Side chains at the interface of a RelE minibinder

The target is the bacterial addiction module toxin RelE.

Target sequence: MEQKRKLLYWEGSSKKDFKKFPIDVQKDMGVALFVVQLGRTPDSAKPWKGLGSGVYELVEDHRGDTFRAVYTVKVGDAVHVLHAFQKKSKSGIATPQPGVELIEKWLKAVLARHGASGRK

Starting minibinder: SAQDRIFLEVLAEVKAKYPREYARFRGIAEIRPYFRQFQVWFADQYGGAGLAKFREIARKFLTALIREEPQ

Structure prediction before any mutation:
Amino acid sequence: MEQKRKLLYWEGSSKKDFKKFPIDVQKDMGVALFVVQLGRTPDSAKPWKGLGSGVYELVEDHRGDTFRAVYTVKVGDAVHVLHAFQKKSKSGIATPQPGVELIEKWLKAVLARHGASGRK
Amino acid sequence: SAQDRIFLEVLAEVKAKYPREYARFRGIAEIRPYFRQFQVWFADQYGGAGLAKFREIARKFLTALIREEPQ
Repeated sequence: MEQKRKLLYWEGSSKKDFKKFPIDVQKDMGVALFVVQLGRTPDSAKPWKGLGSGVYELVEDHRGDTFRAVYTVKVGDAVHVLHAFQKKSKSGIATPQPGVELIEKWLKAVLARHGASGRK
Repeated sequence: SAQDRIFLEVLAEVKAKYPREYARFRGIAEIRPYFRQFQVWFADQYGGAGLAKFREIARKFLTALIREEPQ
């Protein structure tokens, strides 16, 4: 096997929330996350602005609703899903503030666990 | 194997639909290692699912892989 697969971790309630998505969304996002685990960036992924490089969101539209999963690949040999949520918008309505806070919380926790220190 | 036959069939479908995206790869030799990992992943995620499910999910996988890097 020439390509090493990154491990996939789910932070907080992100897996539980992902499992509530429509089944077709779960299939599409699951495949996309597997592509991320192979070290590639699927076409459904977009950079997540404001948290530095290495944070992305998967975007899947389904029947007029938009579903998103925010993940990071900057920590170790792993993919961490930080937050999964539904967004009822046909165009770029910002993530609600509690969702943004969750993403920041779990990114900080993931960085702390991997020895990313308070050295700045 | 039956999964190898499905791989070739689905890859041909994806190539026909996304020829420019496919052209970014150096043919099947570059894609085959990714497909080998997909086979392991599929067994882990879908267990006893049959070849029809394998084809469905392989199509999603090869489409996502070929169309990667949207910018």

All the structures and binding effects described here are predicted by computer, and none was measured in a laboratory.

What happens if we put serine in place of Phe38, in the binder's third helix?

Prediction: by the model, the variant is far less likely to bind than the starting design, which remains the incumbent, our best so far. Phe38 rests against the target's Phe34, and with serine the binder cannot be placed reliably. A small polar group is probably a poor substitute for an aromatic ring here.

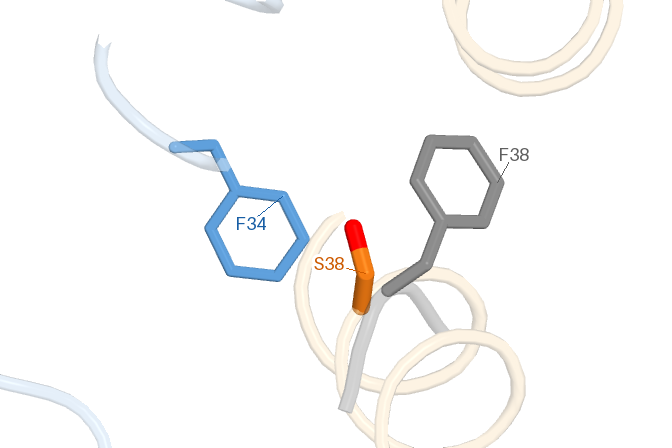
Serine (orange) in place of Phe38 (gray), overlaid on the incumbent's pose, with target Phe34 (blue). Each close-up shows one of several predicted models, with close polar atoms joined by dashes; only those that persist from model to model count as bonds in the text.

How about tyrosine in place of its neighbour, Gln37?

Prediction: binding becomes less likely, so glutamine stays. Both side chains lie against target Gln3 and Leu38, and both residues hydrogen-bond to the backbone of Gln3. The contacts do not explain the difference.

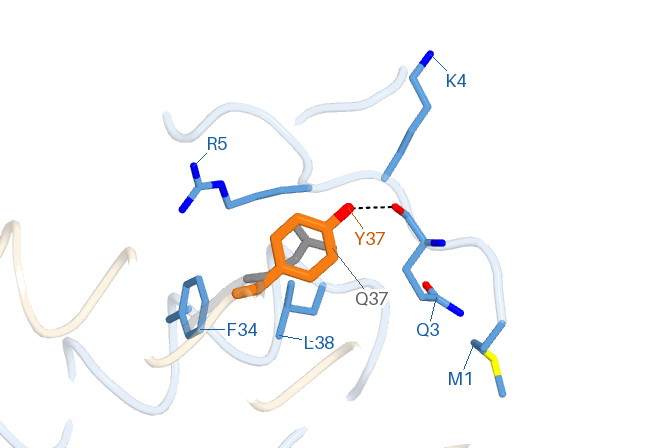
Tyrosine in place of Gln37, with target residues including Gln3 and Leu38.

In the binder's fourth helix, what does valine in place of Leu65 do?

Prediction: this design is less likely to bind than the incumbent. Either residue only grazes target Val35 and Arg40, so the cause may lie within the binder, since valine branches close to the backbone and generally suits helices less well.

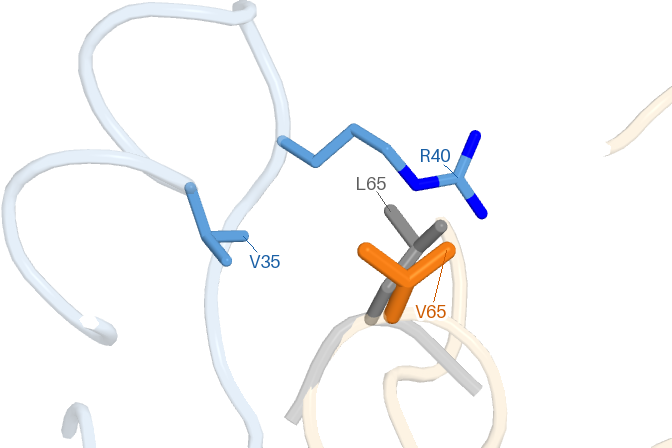
Valine in place of Leu65, with target Val35 and Arg40.

Suppose that helix takes isoleucine in place of Glu56 and aspartate in place of Leu65. What follows?

Prediction: the model finds binding far less likely and settles on no dependable arrangement. Isoleucine cannot keep Glu56's salt bridge to target Lys27, and aspartate would bring a charge near the target's nonpolar Val35. Either swap could be responsible.

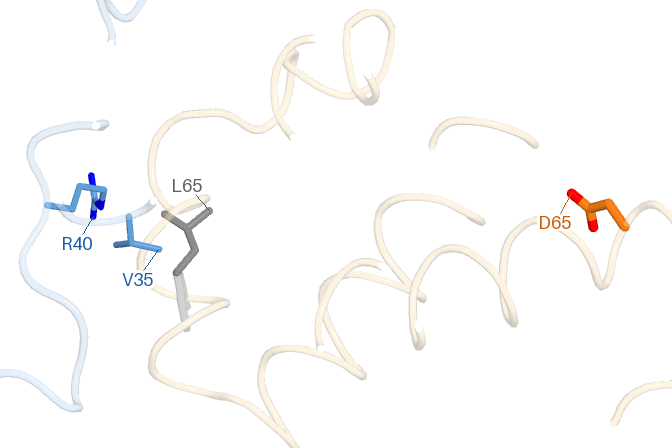
Aspartate in place of Leu65, overlaid on the incumbent's pose, with target Val35 and Arg40.

What of serine in place of Phe61 with valine in place of Arg67, also in the fourth helix?

Prediction: the pair leaves the design far less likely to bind. In the incumbent, Phe61 covers a hydrophobic patch of target Val31, Phe34, Val35 and Leu38, while Arg67 forms a salt bridge with target Asp43. Neither replacement has the chemistry for its job, which may be why the binder's position becomes uncertain.

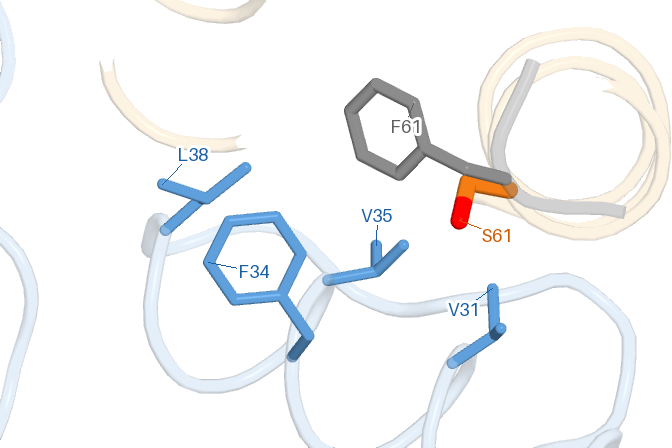
Serine in place of Phe61, overlaid on the incumbent's pose, with target Val31, Phe34, Val35 and Leu38.

And if the only swap is isoleucine in place of Phe61?

Prediction: it is less likely to bind, by the model, and its contacts cannot be trusted. Isoleucine is hydrophobic too, so the patch seems to ask for something more, perhaps the reach and flat face of a ring.

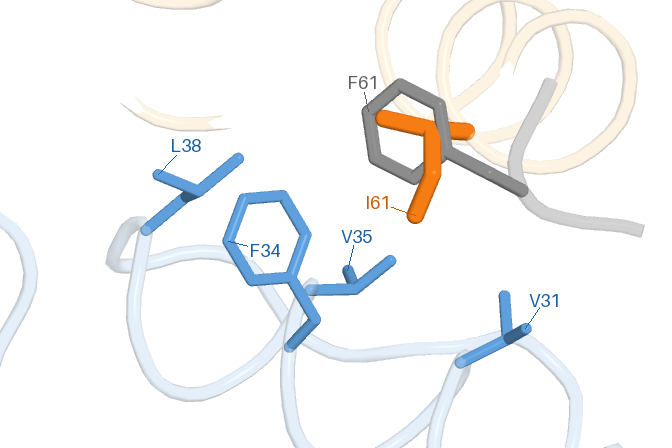
Isoleucine in place of Phe61, with target Val31, Phe34, Val35 and Leu38.

Next door, how does glutamate fare in place of Lys60?

Prediction: the likelihood of binding falls. Lys60 lies against target Val31 and pairs with target Asp28, whereas the variant has no clear placement. Reversing the charge plausibly turns that attraction into repulsion.

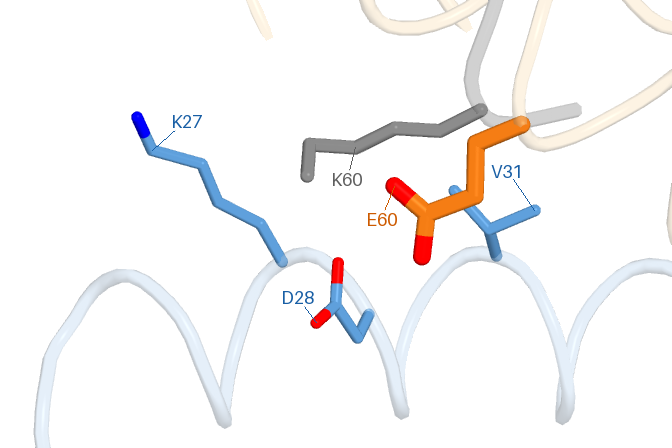
Glutamate in place of Lys60, with target Lys27, Asp28 and Val31.

Back in the third helix, what would you expect from tyrosine in place of Gln37 plus glycine in place of Trp41?

Prediction: this step makes binding far less likely, and no convincing complex emerges. Trp41 spans target Gly30, Val31 and Phe34, a surface glycine has no side chain to cover. The tyrosine cost less on its own, which suggests that the glycine adds to the damage.

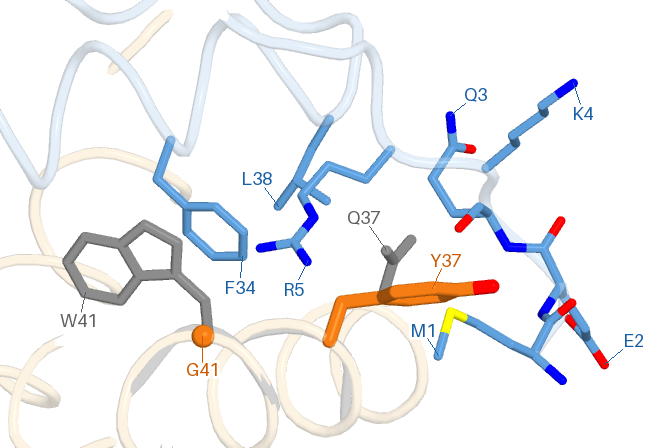
Tyrosine in place of Gln37 and glycine in place of Trp41, overlaid on the incumbent's pose, with target residues including Gln3, Phe34 and Leu38.

What if the fourth helix carries tyrosine in place of Phe61 and tryptophan in place of Leu65?

Prediction: the design is far less likely to bind, and the model cannot seat it with confidence. Tyrosine would push a hydroxyl into Phe61's hydrophobic patch, and tryptophan might crowd target Val35 and Arg40. This step cannot separate those possibilities.

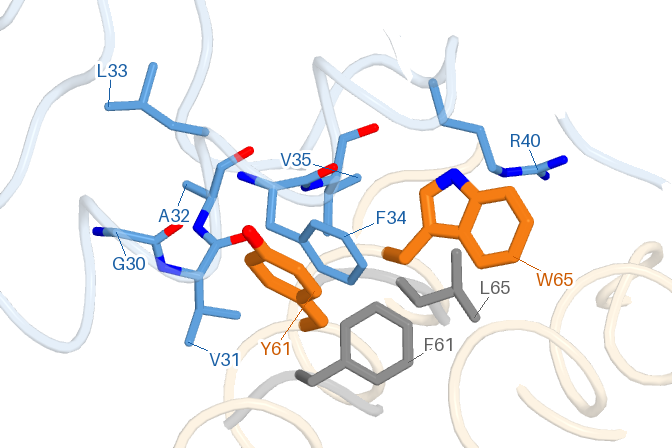
Tyrosine in place of Phe61 and tryptophan in place of Leu65, overlaid on the incumbent's pose, with target residues including Val31, Phe34, Val35 and Arg40.

Consider alanine in place of Ile57 in that helix, with asparagine in place of Glu68 in the loop beyond. Which way does it go?

Prediction: binding is less likely. Alanine loses Ile57's faint contact with target Lys27 and Val31. Asparagine gives up the salt bridge to target Arg40 and leans on target Thr41 and Pro42 instead. Binder Lys60 gains packing against target Asp28, apparently without making up the loss.

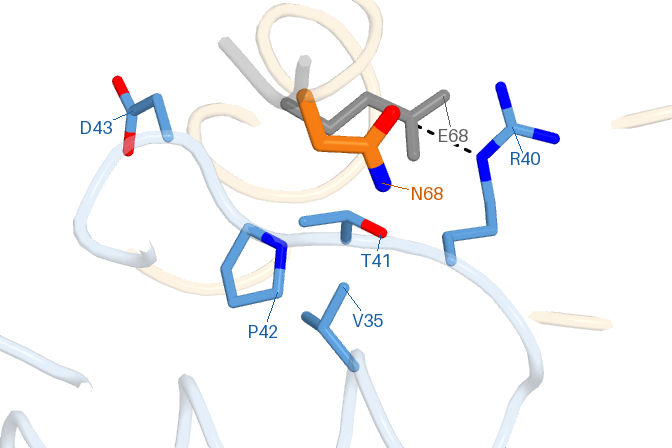
Asparagine in place of Glu68, with target residues including Arg40, Thr41 and Pro42.

How does the third helix respond to arginine in place of Trp41?

Prediction: by the model, this single swap makes the design far less likely to bind, with no reliable fit to the target. Arginine is large, but its flexible, charged chain probably cannot replace tryptophan's broad rings over target Gly30, Val31 and Phe34.

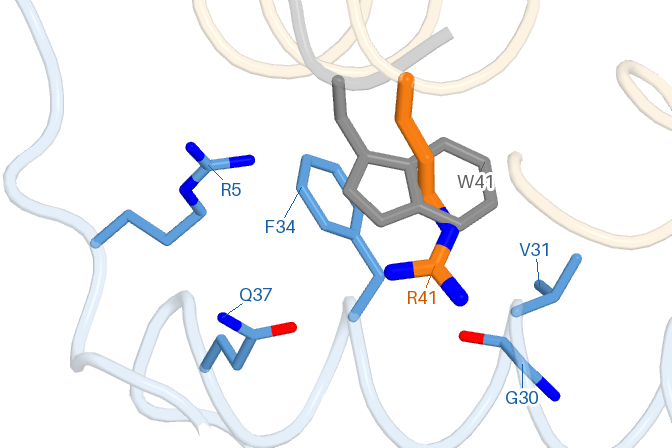
Arginine in place of Trp41, with target residues including Gly30, Val31 and Phe34.

Now take leucine in place of Phe61 and, near the binder's end, histidine in place of Pro70. What is your guess?

Prediction: binding is far less likely, and where the binder sits is unclear. Leucine, like isoleucine, may cover the target's hydrophobic patch less well than a ring. Pro70 has no lasting contact with the target, but it could shape the binder's loop, so neither swap can take the blame alone.

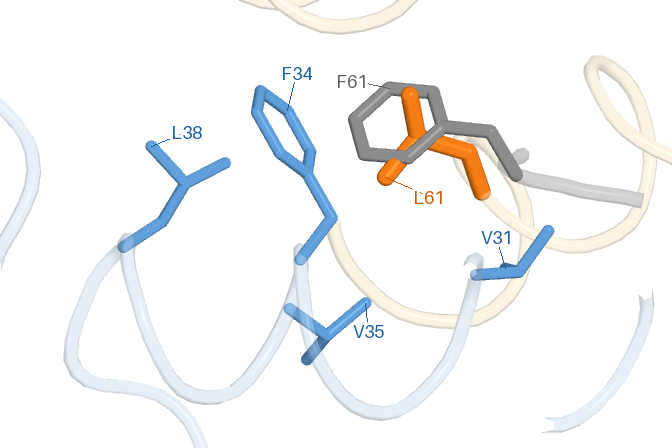
Leucine in place of Phe61, with target Val31, Phe34, Val35 and Leu38.

What comes of lysine in place of Glu69, in the loop at the binder's tail?

Prediction: the variant is far more likely to bind, and it becomes the incumbent. The backbone hydrogen bond with target Thr41 survives. Lysine also settles against target Thr41 and Asp43 and hydrogen-bonds to the backbones of Asp43 and Ala45. A positive side chain probably suits the surroundings of the acidic Asp43 better than a negative one.

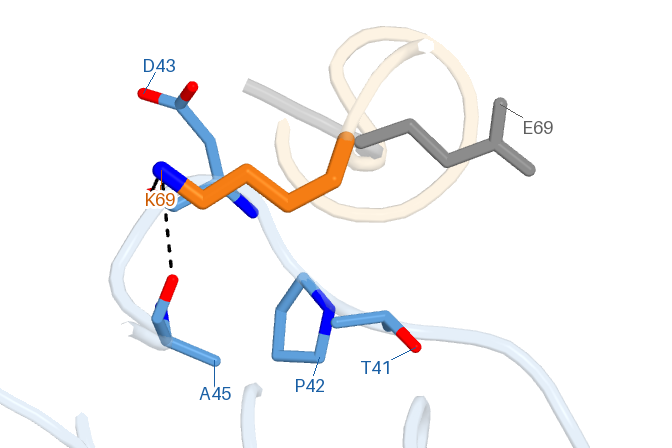
Lysine in place of Glu69, with target Thr41, Pro42, Asp43 and Ala45.

With Lys69 carried forward, what about glutamate in place of Tyr34, in the third helix, and alanine in place of Phe61?

Prediction: this variant is less likely to bind than the new incumbent. Glutamate still lies against target Leu38 and Arg40, trading tyrosine's hydrogen bond to Arg40 for a salt bridge. Alanine merely brushes target Val31, giving up the ring's contacts with target Phe34, Val35 and Leu38. Other binder residues pick up some packing, but the missing ring is a plausible cause.

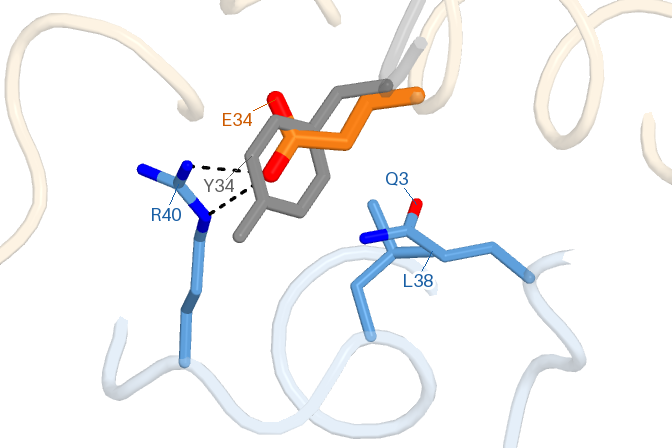
Glutamate in place of Tyr34, with target Gln3, Leu38 and Arg40.

What happens with glutamate in place of Asp44, in the third helix, and serine in place of Glu68?

Prediction: the design is more likely to bind, and both swaps join the incumbent. The longer glutamate reaches target Arg5 to form a salt bridge, where aspartate had no consistent partner. Serine replaces the salt bridge to target Arg40 with hydrogen bonds from its side chain and backbone. Binder Pro70 now meets target Arg40 and binder Gln71 meets target Gly39, though binder Tyr34 loses its hydrogen bond to Arg40 and Lys69 lets go of target Asp43. Either swap, or both, could account for the gain.

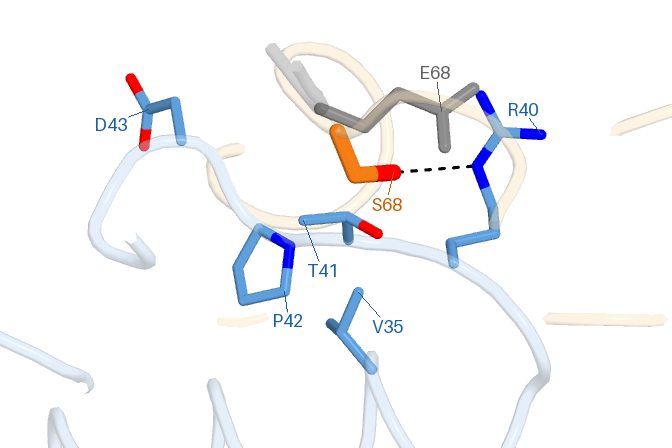
Serine in place of Glu68, with target residues including Arg40, Thr41 and Pro42.

Where do we land with aspartate in place of Tyr46, in the third helix, and asparagine in place of Gln71, at the tail's tip?

Prediction: binding is about as likely as before, and the incumbent stands. Aspartate drops tyrosine's marginal contact with target Lys27. Asparagine keeps glutamine's hold on target Gly39, adds hydrogen bonds to Gly39 and Thr41, and rests on target Arg40. Extra contacts do not guarantee a better prediction.

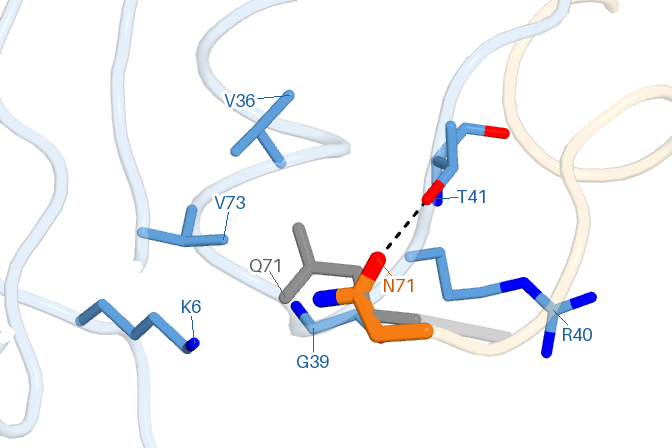
Asparagine in place of Gln71, with target residues including Gly39, Arg40 and Thr41.

How about aspartate in place of Phe25, in an earlier binder loop, with tyrosine in place of Phe38?

Prediction: the model makes this design less likely to bind. Aspartate exchanges packing against target Arg40 for a salt bridge, and tyrosine touches target Val31 as well as Phe34. Binder Tyr46 gains contacts too. However, binder Tyr34 leaves target Arg40, and binder Gln37 shifts from target Leu38 to Phe34 and loses its hydrogen bond to target Gln3. Those losses may outweigh the gains.

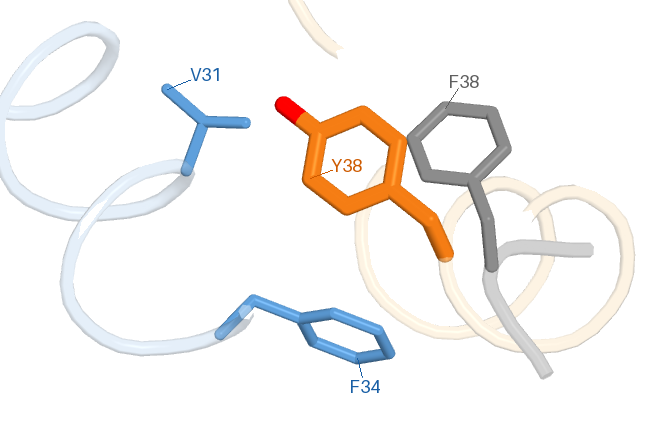
Tyrosine in place of Phe38, with target Val31 and Phe34.

The best design overall therefore carries Glu44, Ser68 and Lys69. By the model, it is far more likely to bind than the start, and its interface is predicted with confidence.

Final minibinder: SAQDRIFLEVLAEVKAKYPREYARFRGIAEIRPYFRQFQVWFAEQYGGAGLAKFREIARKFLTALIRSKPQ

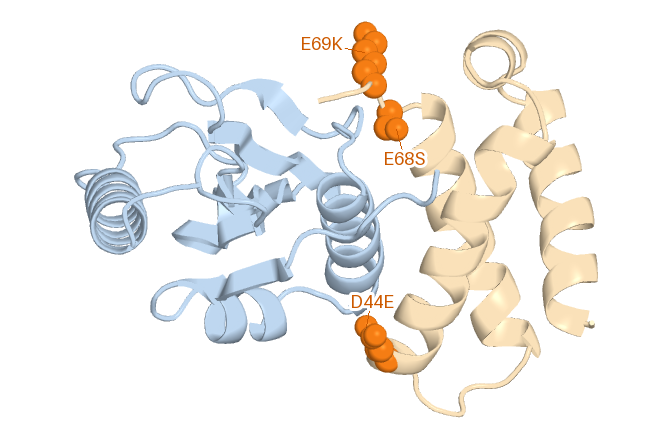
The final complex, with the target pale blue, the binder pale orange and the side chains that differ from the start as orange spheres.

So what does RelE want from a binder? The predictions favor aromatic cover for the target's hydrophobic helix face around Val31, Phe34, Val35 and Leu38, supplied by binder Phe38, Trp41 and Phe61. They disfavor small or charged replacements there, and even isoleucine falls short at binder position 61. At the edges, they prefer binder Gln37 to tyrosine and Leu65 to valine.

Around that core, the favored design pairs opposite charges: binder Glu44 with target Arg5, Glu56 with target Lys27, Lys60 with target Asp28 and Arg67 with target Asp43. Its tail follows the target loop from Gly39 to Thr41, held by hydrogen bonds from binder Ser68, Lys69 and Gln71. At binder positions 60 and 69, each near a target aspartate, the predictions favor lysine and argue for avoiding a negative charge.